# Reviewing a nanobody against a DUF4351 domain-containing protein

The target is a DUF4351 domain-containing protein from Mycobacteriales.

Target sequence: MTTAERIEARGEARGEARGLATALLQVLTFKFGRPPAWVANQVRLAPAAQVVEWTTLALSSATLEDVFTEPVVEGSASG

Starting nanobody, numbered sequentially along the chain: QVQLVESGGGLVQAGGSLRLSCAASGSVSSISAMGWYRQAPGKQRDFLAVILSDGIAFYADSVKGRFTISRDNAKNTAYLQMNSLKVEDTAVYYCAALLSYRSDYAYWGQGTQVTVSS

Predicted structure:
Amino acid sequence: MTTAERIEARGEARGEARGLATALLQVLTFKFGRPPAWVANQVRLAPAAQVVEWTTLALSSATLEDVFTEPVVEGSASG
Amino acid sequence: QVQLVESGGGLVQAGGSLRLSCAASGSVSSISAMGWYRQAPGKQRDFLAVILSDGIAFYADSVKGRFTISRDNAKNTAYLQMNSLKVEDTAVYYCAALLSYRSDYAYWGQGTQVTVSS
Repeated sequence: MTTAERIEARGEARGEARGLATALLQVLTFKFGRPPAWVANQVRLAPAAQVVEWTTLALSSATLEDVFTEPVVEGSASG
Repeated sequence: QVQLVESGGGLVQAGGSLRLSCAASGSVSSISAMGWYRQAPGKQRDFLAVILSDGIAFYADSVKGRFTISRDNAKNTAYLQMNSLKVEDTAVYYCAALLSYRSDYAYWGQGTQVTVSS
């Protein structure tokens, strides 16, 4: 595989992931309302396979929290 | 402002097919997604399918393989082809649309009844 072919394949994969992310965010908005910013950010940065998995979960889940777990923030330990 | 009108519902025997239509009017050039939901009496509203303006579509597991969503952007219309219908598909079917600049607000149609008899 040439360098040009690797660059082109990466560009195509990112284009597909961006389209899938847009679709997922619209499904989430339809089903649960506007998603929190941290959800939207994760979705926009994720590879296509992860977005497909989230879409599958969102289509069958009752709540947004069934699909996405808010990241643990260091320094927010119990106390 | 967008208005959505569903049509194509009715009575059909189990195993049969129906095609629903959802015609959008108003500020339709900014519609980014159109989708379908259904609600049976006493149950929560179920997501069925969504299609983007570029034709990418997603389906709920309960209807995957039996239902197909499509859209005709020139007519600003989405379609839901429903095959192999089952009694449990009986519900009011709703169309919804999102605008590209207002992804946090969905416009909804009035619904069309689909009744599947055995």

All structures and binding effects described here are computed, and none has been measured.

## CDR2 and the surface facing target Phe30

The first mutant combines p.Leu52Ser, p.Ala96Asp and p.Ser103Thr, and it ranks worse than the starting design. Originally, binder Leu52 in CDR2 rests against target Ala23 and Gln26, while CDR3's Ala96 meets target Phe30 and Ser103 grazes target Thr29. The mutant has no reliable pose. Shortening the leucine or putting a carboxylate beside an aromatic ring could each be costly. The starting sequence remains the working design.

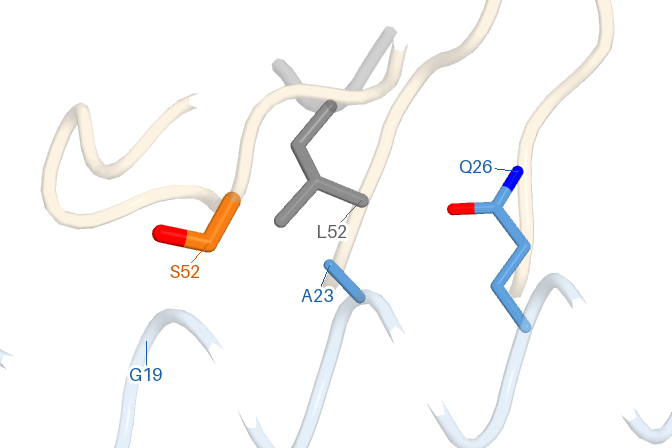
The p.Leu52Ser change near target Ala23 and Gln26, with the old side chain in gray, the new one in orange and target residues in blue. Throughout, dashed lines are the polar contacts of just the one model drawn; the text goes by what most predictions agree on, which may be fewer bonds.

With p.Ser32Ala, p.Phe58Asp and p.Leu98Tyr, predicted affinity is lower. In the working design, CDR1's Ser32 only brushes target Gln26, but CDR2's Phe58 covers target Ala23 and Thr55, and CDR3's Leu98 lies across target Gln26, Thr29 and Phe30. The mutant cannot be placed with confidence. Aspartate may be a poor substitute for a nonpolar ring, or tyrosine may be too bulky.

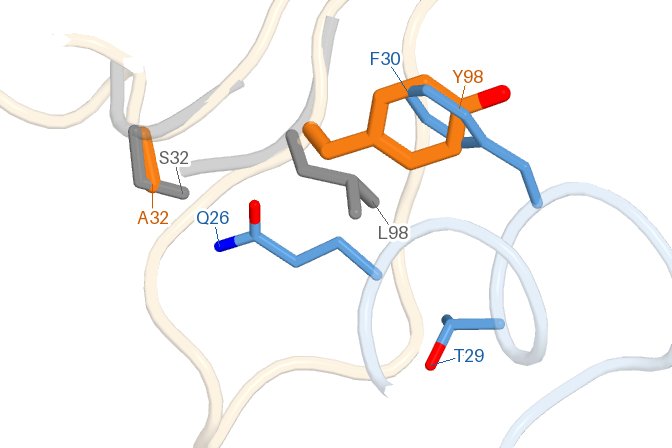
The p.Leu98Tyr and p.Ser32Ala changes laid onto the earlier pose, with target Gln26, Thr29 and Phe30.

Pairing p.Val50Tyr with p.Ala96Ile is predicted to diminish binding. Binder Val50 in CDR2 and Ala96 both touch target Phe30, and once both are enlarged the binding mode becomes uncertain. The two bulky replacements may leave too little room for the target's ring.

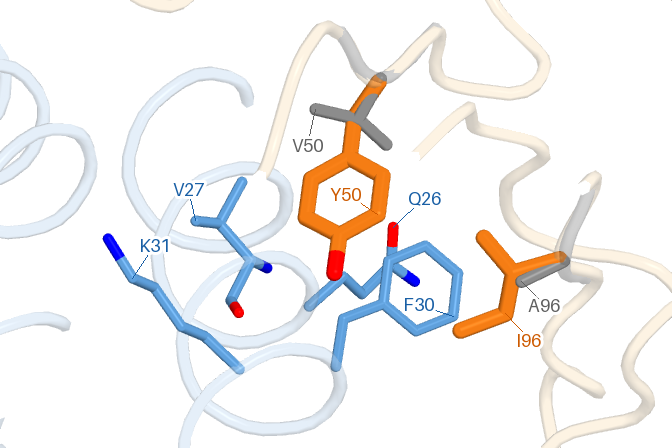
The p.Val50Tyr and p.Ala96Ile changes laid onto the earlier pose, near target Val27, Phe30 and Lys31.

A mutant carrying p.Leu98His, p.Tyr101Arg and p.Tyr105Glu, all in CDR3, ranks better. Binder His98 keeps the leucine's contacts with target Thr29 and Phe30 but gives up target Gln26. Binder positions 101 and 105 make no consistent contact before or after, and framework Tyr37 loses its hydrogen bond to the backbone of target Lys31. These contacts do not explain the gain. All three changes enter the working design.

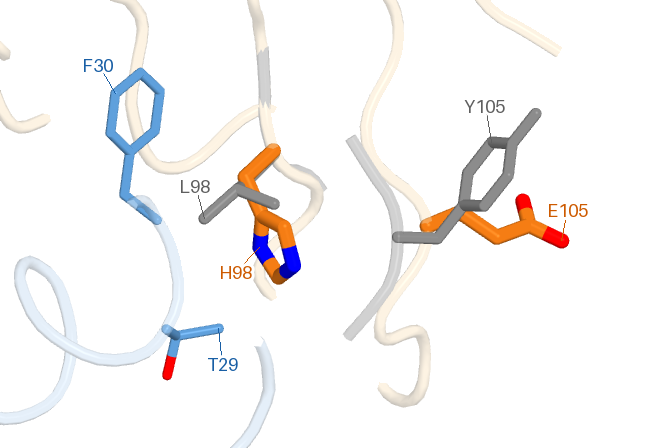
The p.Leu98His and p.Tyr105Glu changes near target Thr29 and Phe30, with the old binder laid onto the new pose.

The modelled interaction gets much weaker with p.Ala33Gly, p.Leu52Ser and p.Phe58Asp. Binder Ala33 in CDR1 lightly touches target Phe30, Leu52 meets target Ala23 and Gln26, and Phe58 now spans target Ala23, Val27, Thr55 and Leu59. No dependable pose emerges for the mutant. All three changes remove nonpolar surface, which probably leaves this greasy stretch of the target's helices poorly covered.

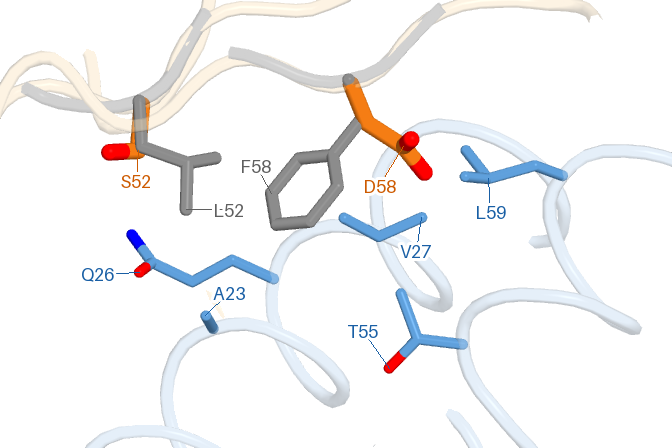
The p.Phe58Asp and p.Leu52Ser changes laid onto the earlier pose, with target Ala23, Gln26, Val27, Thr55 and Leu59.

Combining p.Gly35Arg, p.Ala96Gly and p.Ser103Asn gives a mutant expected to be a far weaker binder. Beforehand, CDR1's Gly35 just reaches target Phe30, binder Ala96 sits against the same ring, and Ser103 skims target Arg34. Afterwards the placement is unresolved. Arginine may not fit where there was no side chain, and glycine at binder position 96 also removes a methyl group from the contact.

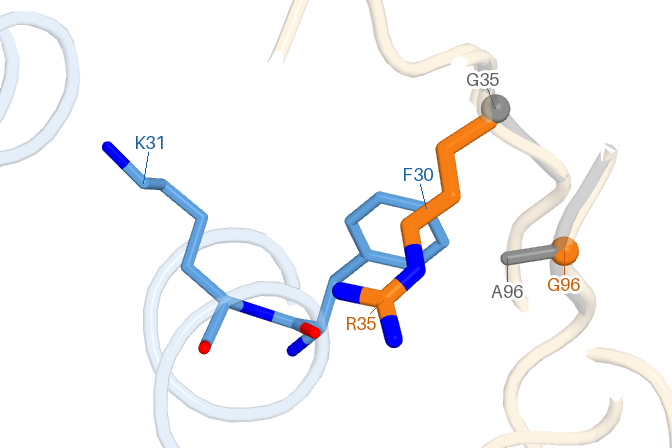
The p.Gly35Arg and p.Ala96Gly changes laid onto the earlier pose, beside target Phe30 and Lys31.

On its own, p.Val50Ser ranks far worse. Binder Val50 presses against target Phe30, whereas the serine mutant has no trustworthy pose. A small hydroxyl side chain presumably cannot replace valine's branched hydrocarbon against the ring. Together with the earlier tyrosine mutant, this suggests that the site suits a compact hydrophobic residue.

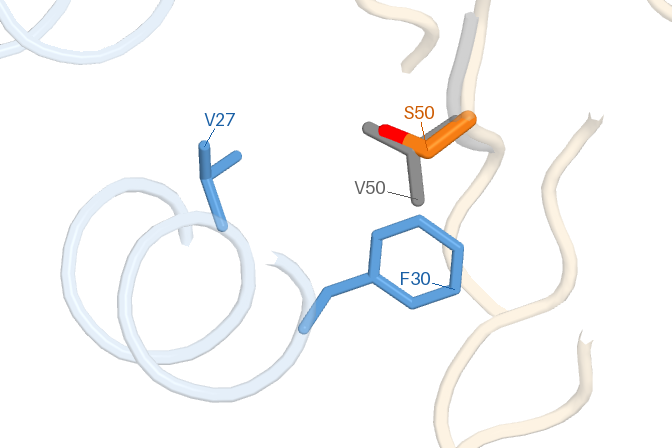
The p.Val50Ser change laid onto the earlier pose, near target Val27 and Phe30.

Predicted affinity is much lower for p.Phe58Leu, p.Tyr59Asn and p.Ala96Gly together. The changes replace the binder ring that bridges target Ala23, Val27, Thr55 and Leu59, the neighbouring CDR2 tyrosine that grazes target Leu59, and the alanine against target Phe30. The resulting pose is unreliable. Leucine is hydrophobic but may lack the breadth of phenylalanine, although the other two changes could equally be responsible.

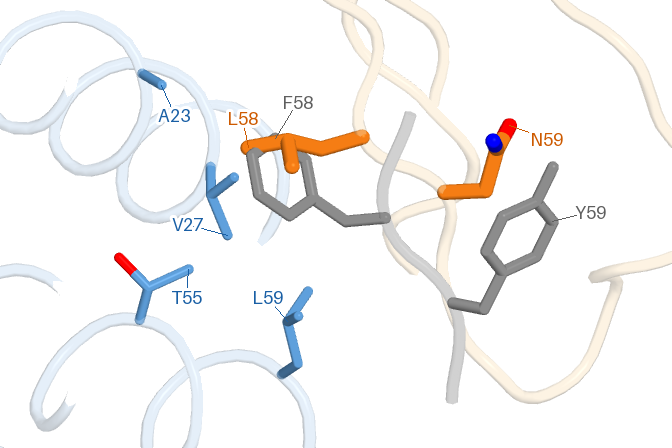
The p.Phe58Leu and p.Tyr59Asn changes, with target Ala23, Val27, Thr55 and Leu59.

## The base of CDR3 and its CDR1 neighbours

The single change p.Ala96Arg is predicted to boost binding greatly. Like alanine, binder Arg96 lies against target Phe30, but it also forms a hydrogen bond to that residue's backbone. Target Phe30 sits near the end of a helix, where exposed carbonyl oxygens tend to welcome a positive donor, and this may explain the gain. It comes despite the loss of a salt bridge between binder Asp104 and target Arg34. Arg96 joins the working design.

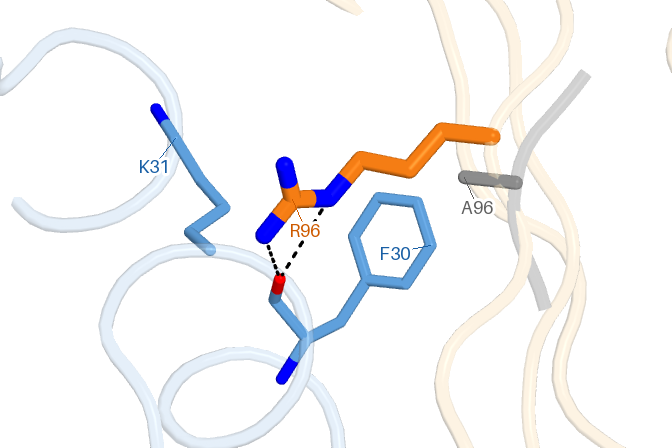
The p.Ala96Arg change beside target Phe30 and Lys31.

With p.Ala33Ile alone, the modelled interaction gets far weaker. Binder Ala33 is by now in firm contact with target Phe30, and the isoleucine mutant cannot be positioned reliably. The likely reason is crowding, since a branched side chain needs much more room than a methyl group, however well its chemistry suits the ring.

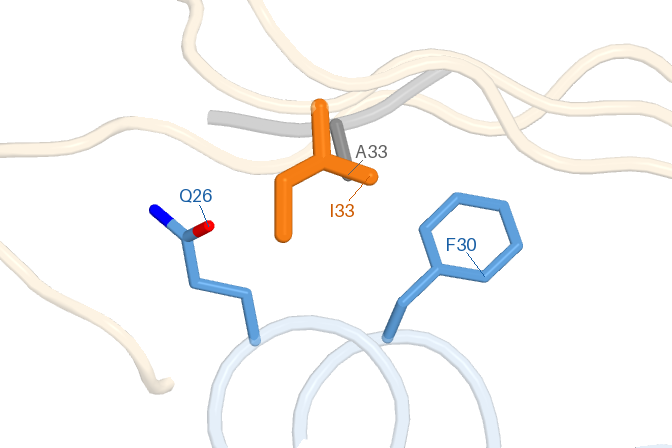
The p.Ala33Ile change near target Gln26 and Phe30.

The mutant with p.Arg96Lys and p.Arg102Leu ranks better. Binder Lys96 preserves both the contact with target Phe30 and the hydrogen bond to its backbone. In CDR3, Arg102 had brushed target Arg34, while Leu102 makes no lasting contact. Lysine may fit more comfortably, or removing a positive charge near the target's arginine may ease repulsion, but the effects cannot be separated. Both changes are carried into the working design.

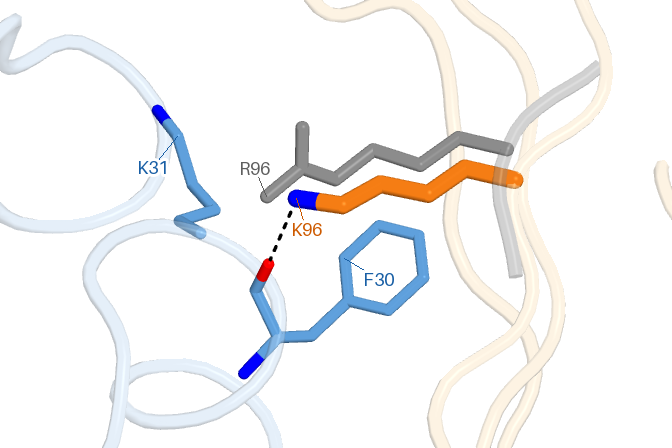
The p.Arg96Lys change beside target Phe30 and Lys31.

Restoring the original residue with p.Lys96Ala makes predicted affinity much lower. Binder Ala96 still touches target Phe30, but the hydrogen bond to its backbone is gone. Because nothing else is changed, this is good evidence that the long, charged donor contributes something a small nonpolar contact cannot.

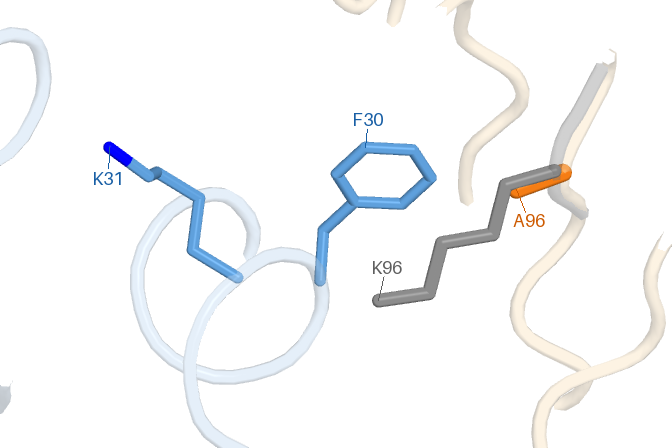
The p.Lys96Ala change beside target Phe30 and Lys31.

Together, p.Ser32Asn and p.Leu52Arg are predicted to diminish binding sharply. Binder Ser32 lies at the fringe of target Gln26, and Leu52 rests on target Ala23 and Gln26. The mutant's orientation is uncertain. Arginine, like serine before it, may be too polar for the leucine's place on the helix, though the asparagine could also contribute.

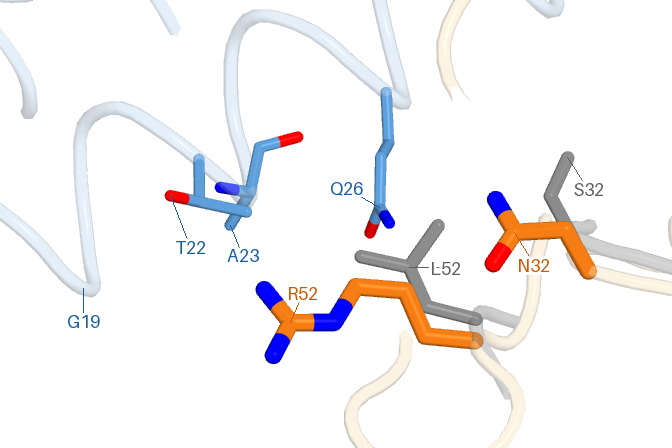
The p.Leu52Arg and p.Ser32Asn changes near target Thr22, Ala23 and Gln26.

A mutant with only p.Gly35Phe is expected to be a much weaker binder. Binder Gly35 makes only slight contact with target Phe30, and adding a ring leaves no convincing pose. What looks like a gap may be space that the target's ring or nearby binder side chains need, which would also fit the earlier arginine mutant.

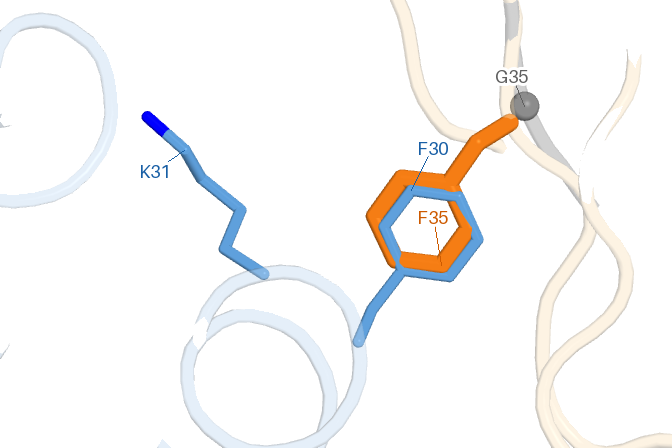
The p.Gly35Phe change laid onto the earlier pose, beside target Phe30 and Lys31.

## CDR2, its edge and binder position 96

The p.Tyr59Trp mutant ranks worse. Tyrosine and tryptophan at this binder position both make only glancing contact with target Leu59, so the larger ring adds no real packing. Elsewhere, binder Arg101 gains a hydrogen bond to target Gln26. The contacts leave the decline unexplained, and they show that an extra hydrogen bond does not guarantee a better prediction.

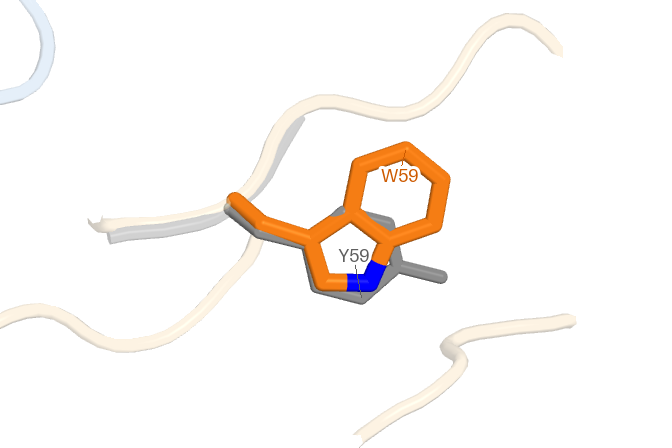
The p.Tyr59Trp change, with no target residue close enough to be drawn.

With p.Val28Ile, p.Leu52Asn and p.Lys96Ala, the modelled interaction gets much weaker. Binder Val28 in CDR1 has no regular contact with the target, but Leu52 covers target Ala23 and Gln26, and Lys96 bonds to the backbone of target Phe30. No clear binding mode remains. Losing the lysine is already costly in isolation, so this mutant says little about asparagine at binder position 52.

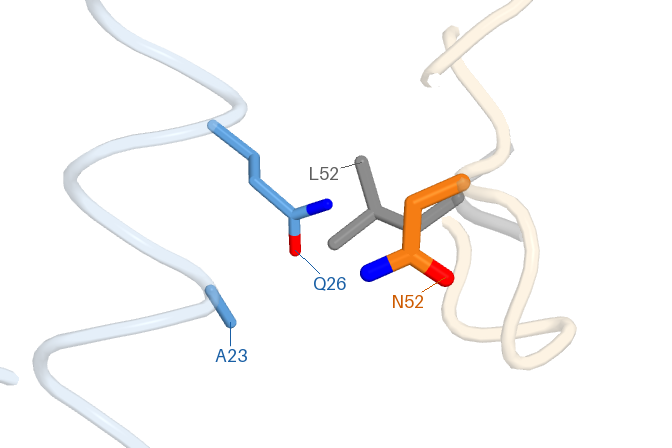
The p.Leu52Asn change laid onto the earlier pose, with target Ala23 and Gln26.

For p.Ser53Thr, p.Tyr59Phe and p.Lys96Gln, predicted affinity is far lower. Binder position 53 in CDR2 makes no stable contact with either side chain, and Phe59 skims target Leu59 as tyrosine did. Binder Gln96 stays against target Phe30 but lacks the hydrogen bond to its backbone. That loss is the likeliest cause, as glutamine is shorter than lysine and uncharged, although the other changes are not tested separately.

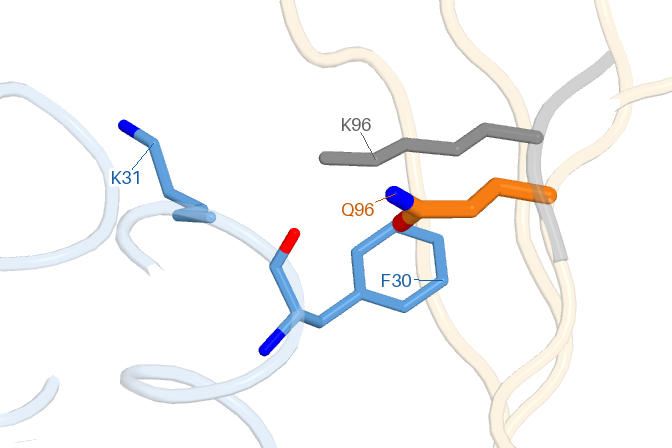
The p.Lys96Gln change beside target Phe30 and Lys31.

## What the target wants from a binder

The best design overall carries p.Ala96Lys, p.Leu98His, p.Tyr101Arg, p.Arg102Leu and p.Tyr105Glu. It ranks far better than the starting nanobody, and its interface is predicted with confidence.

Final sequence: QVQLVESGGGLVQAGGSLRLSCAASGSVSSISAMGWYRQAPGKQRDFLAVILSDGIAFYADSVKGRFTISRDNAKNTAYLQMNSLKVEDTAVYYCKAHLSRLSDEAYWGQGTQVTVSS

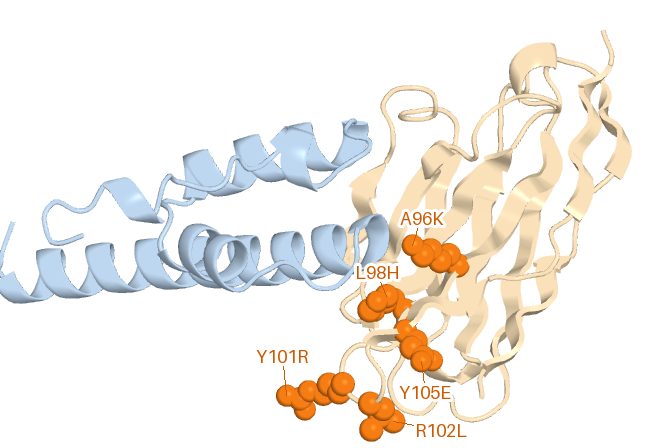
The whole final complex, with the target in pale blue, the binder in pale orange and the side chains that differ from the start as orange spheres.

The predictions favor a binder built around target Phe30, which is surrounded by binder Ala33, Val50, Lys96 and the framework residues Tyr37 and Phe47. The clearest preference is at binder position 96, where a long, positive side chain, lysine or arginine, can lie along the ring and donate a hydrogen bond to the backbone. Nearby, the models favor a compact hydrophobic residue at binder position 50, alanine at 33 and glycine at 35.

Along the helices, the predictions support keeping binder Leu52 against target Ala23 and Gln26, and binder Phe58 across target Val27, Thr55 and Leu59, though neither is ever changed alone. Binder Phe47 also reaches target Lys31 and Leu59, and His98 rests on target Thr29. Binder Asp104 again forms its salt bridge with target Arg34 in the final model, but its contribution is untested.

The changes to avoid, on these predictions, are added bulk at binder positions 33 and 35, polar replacements at 50 and probably at 52 and 58, tryptophan at 59, and any residue at 96 that gives up the hydrogen bond to the backbone of target Phe30.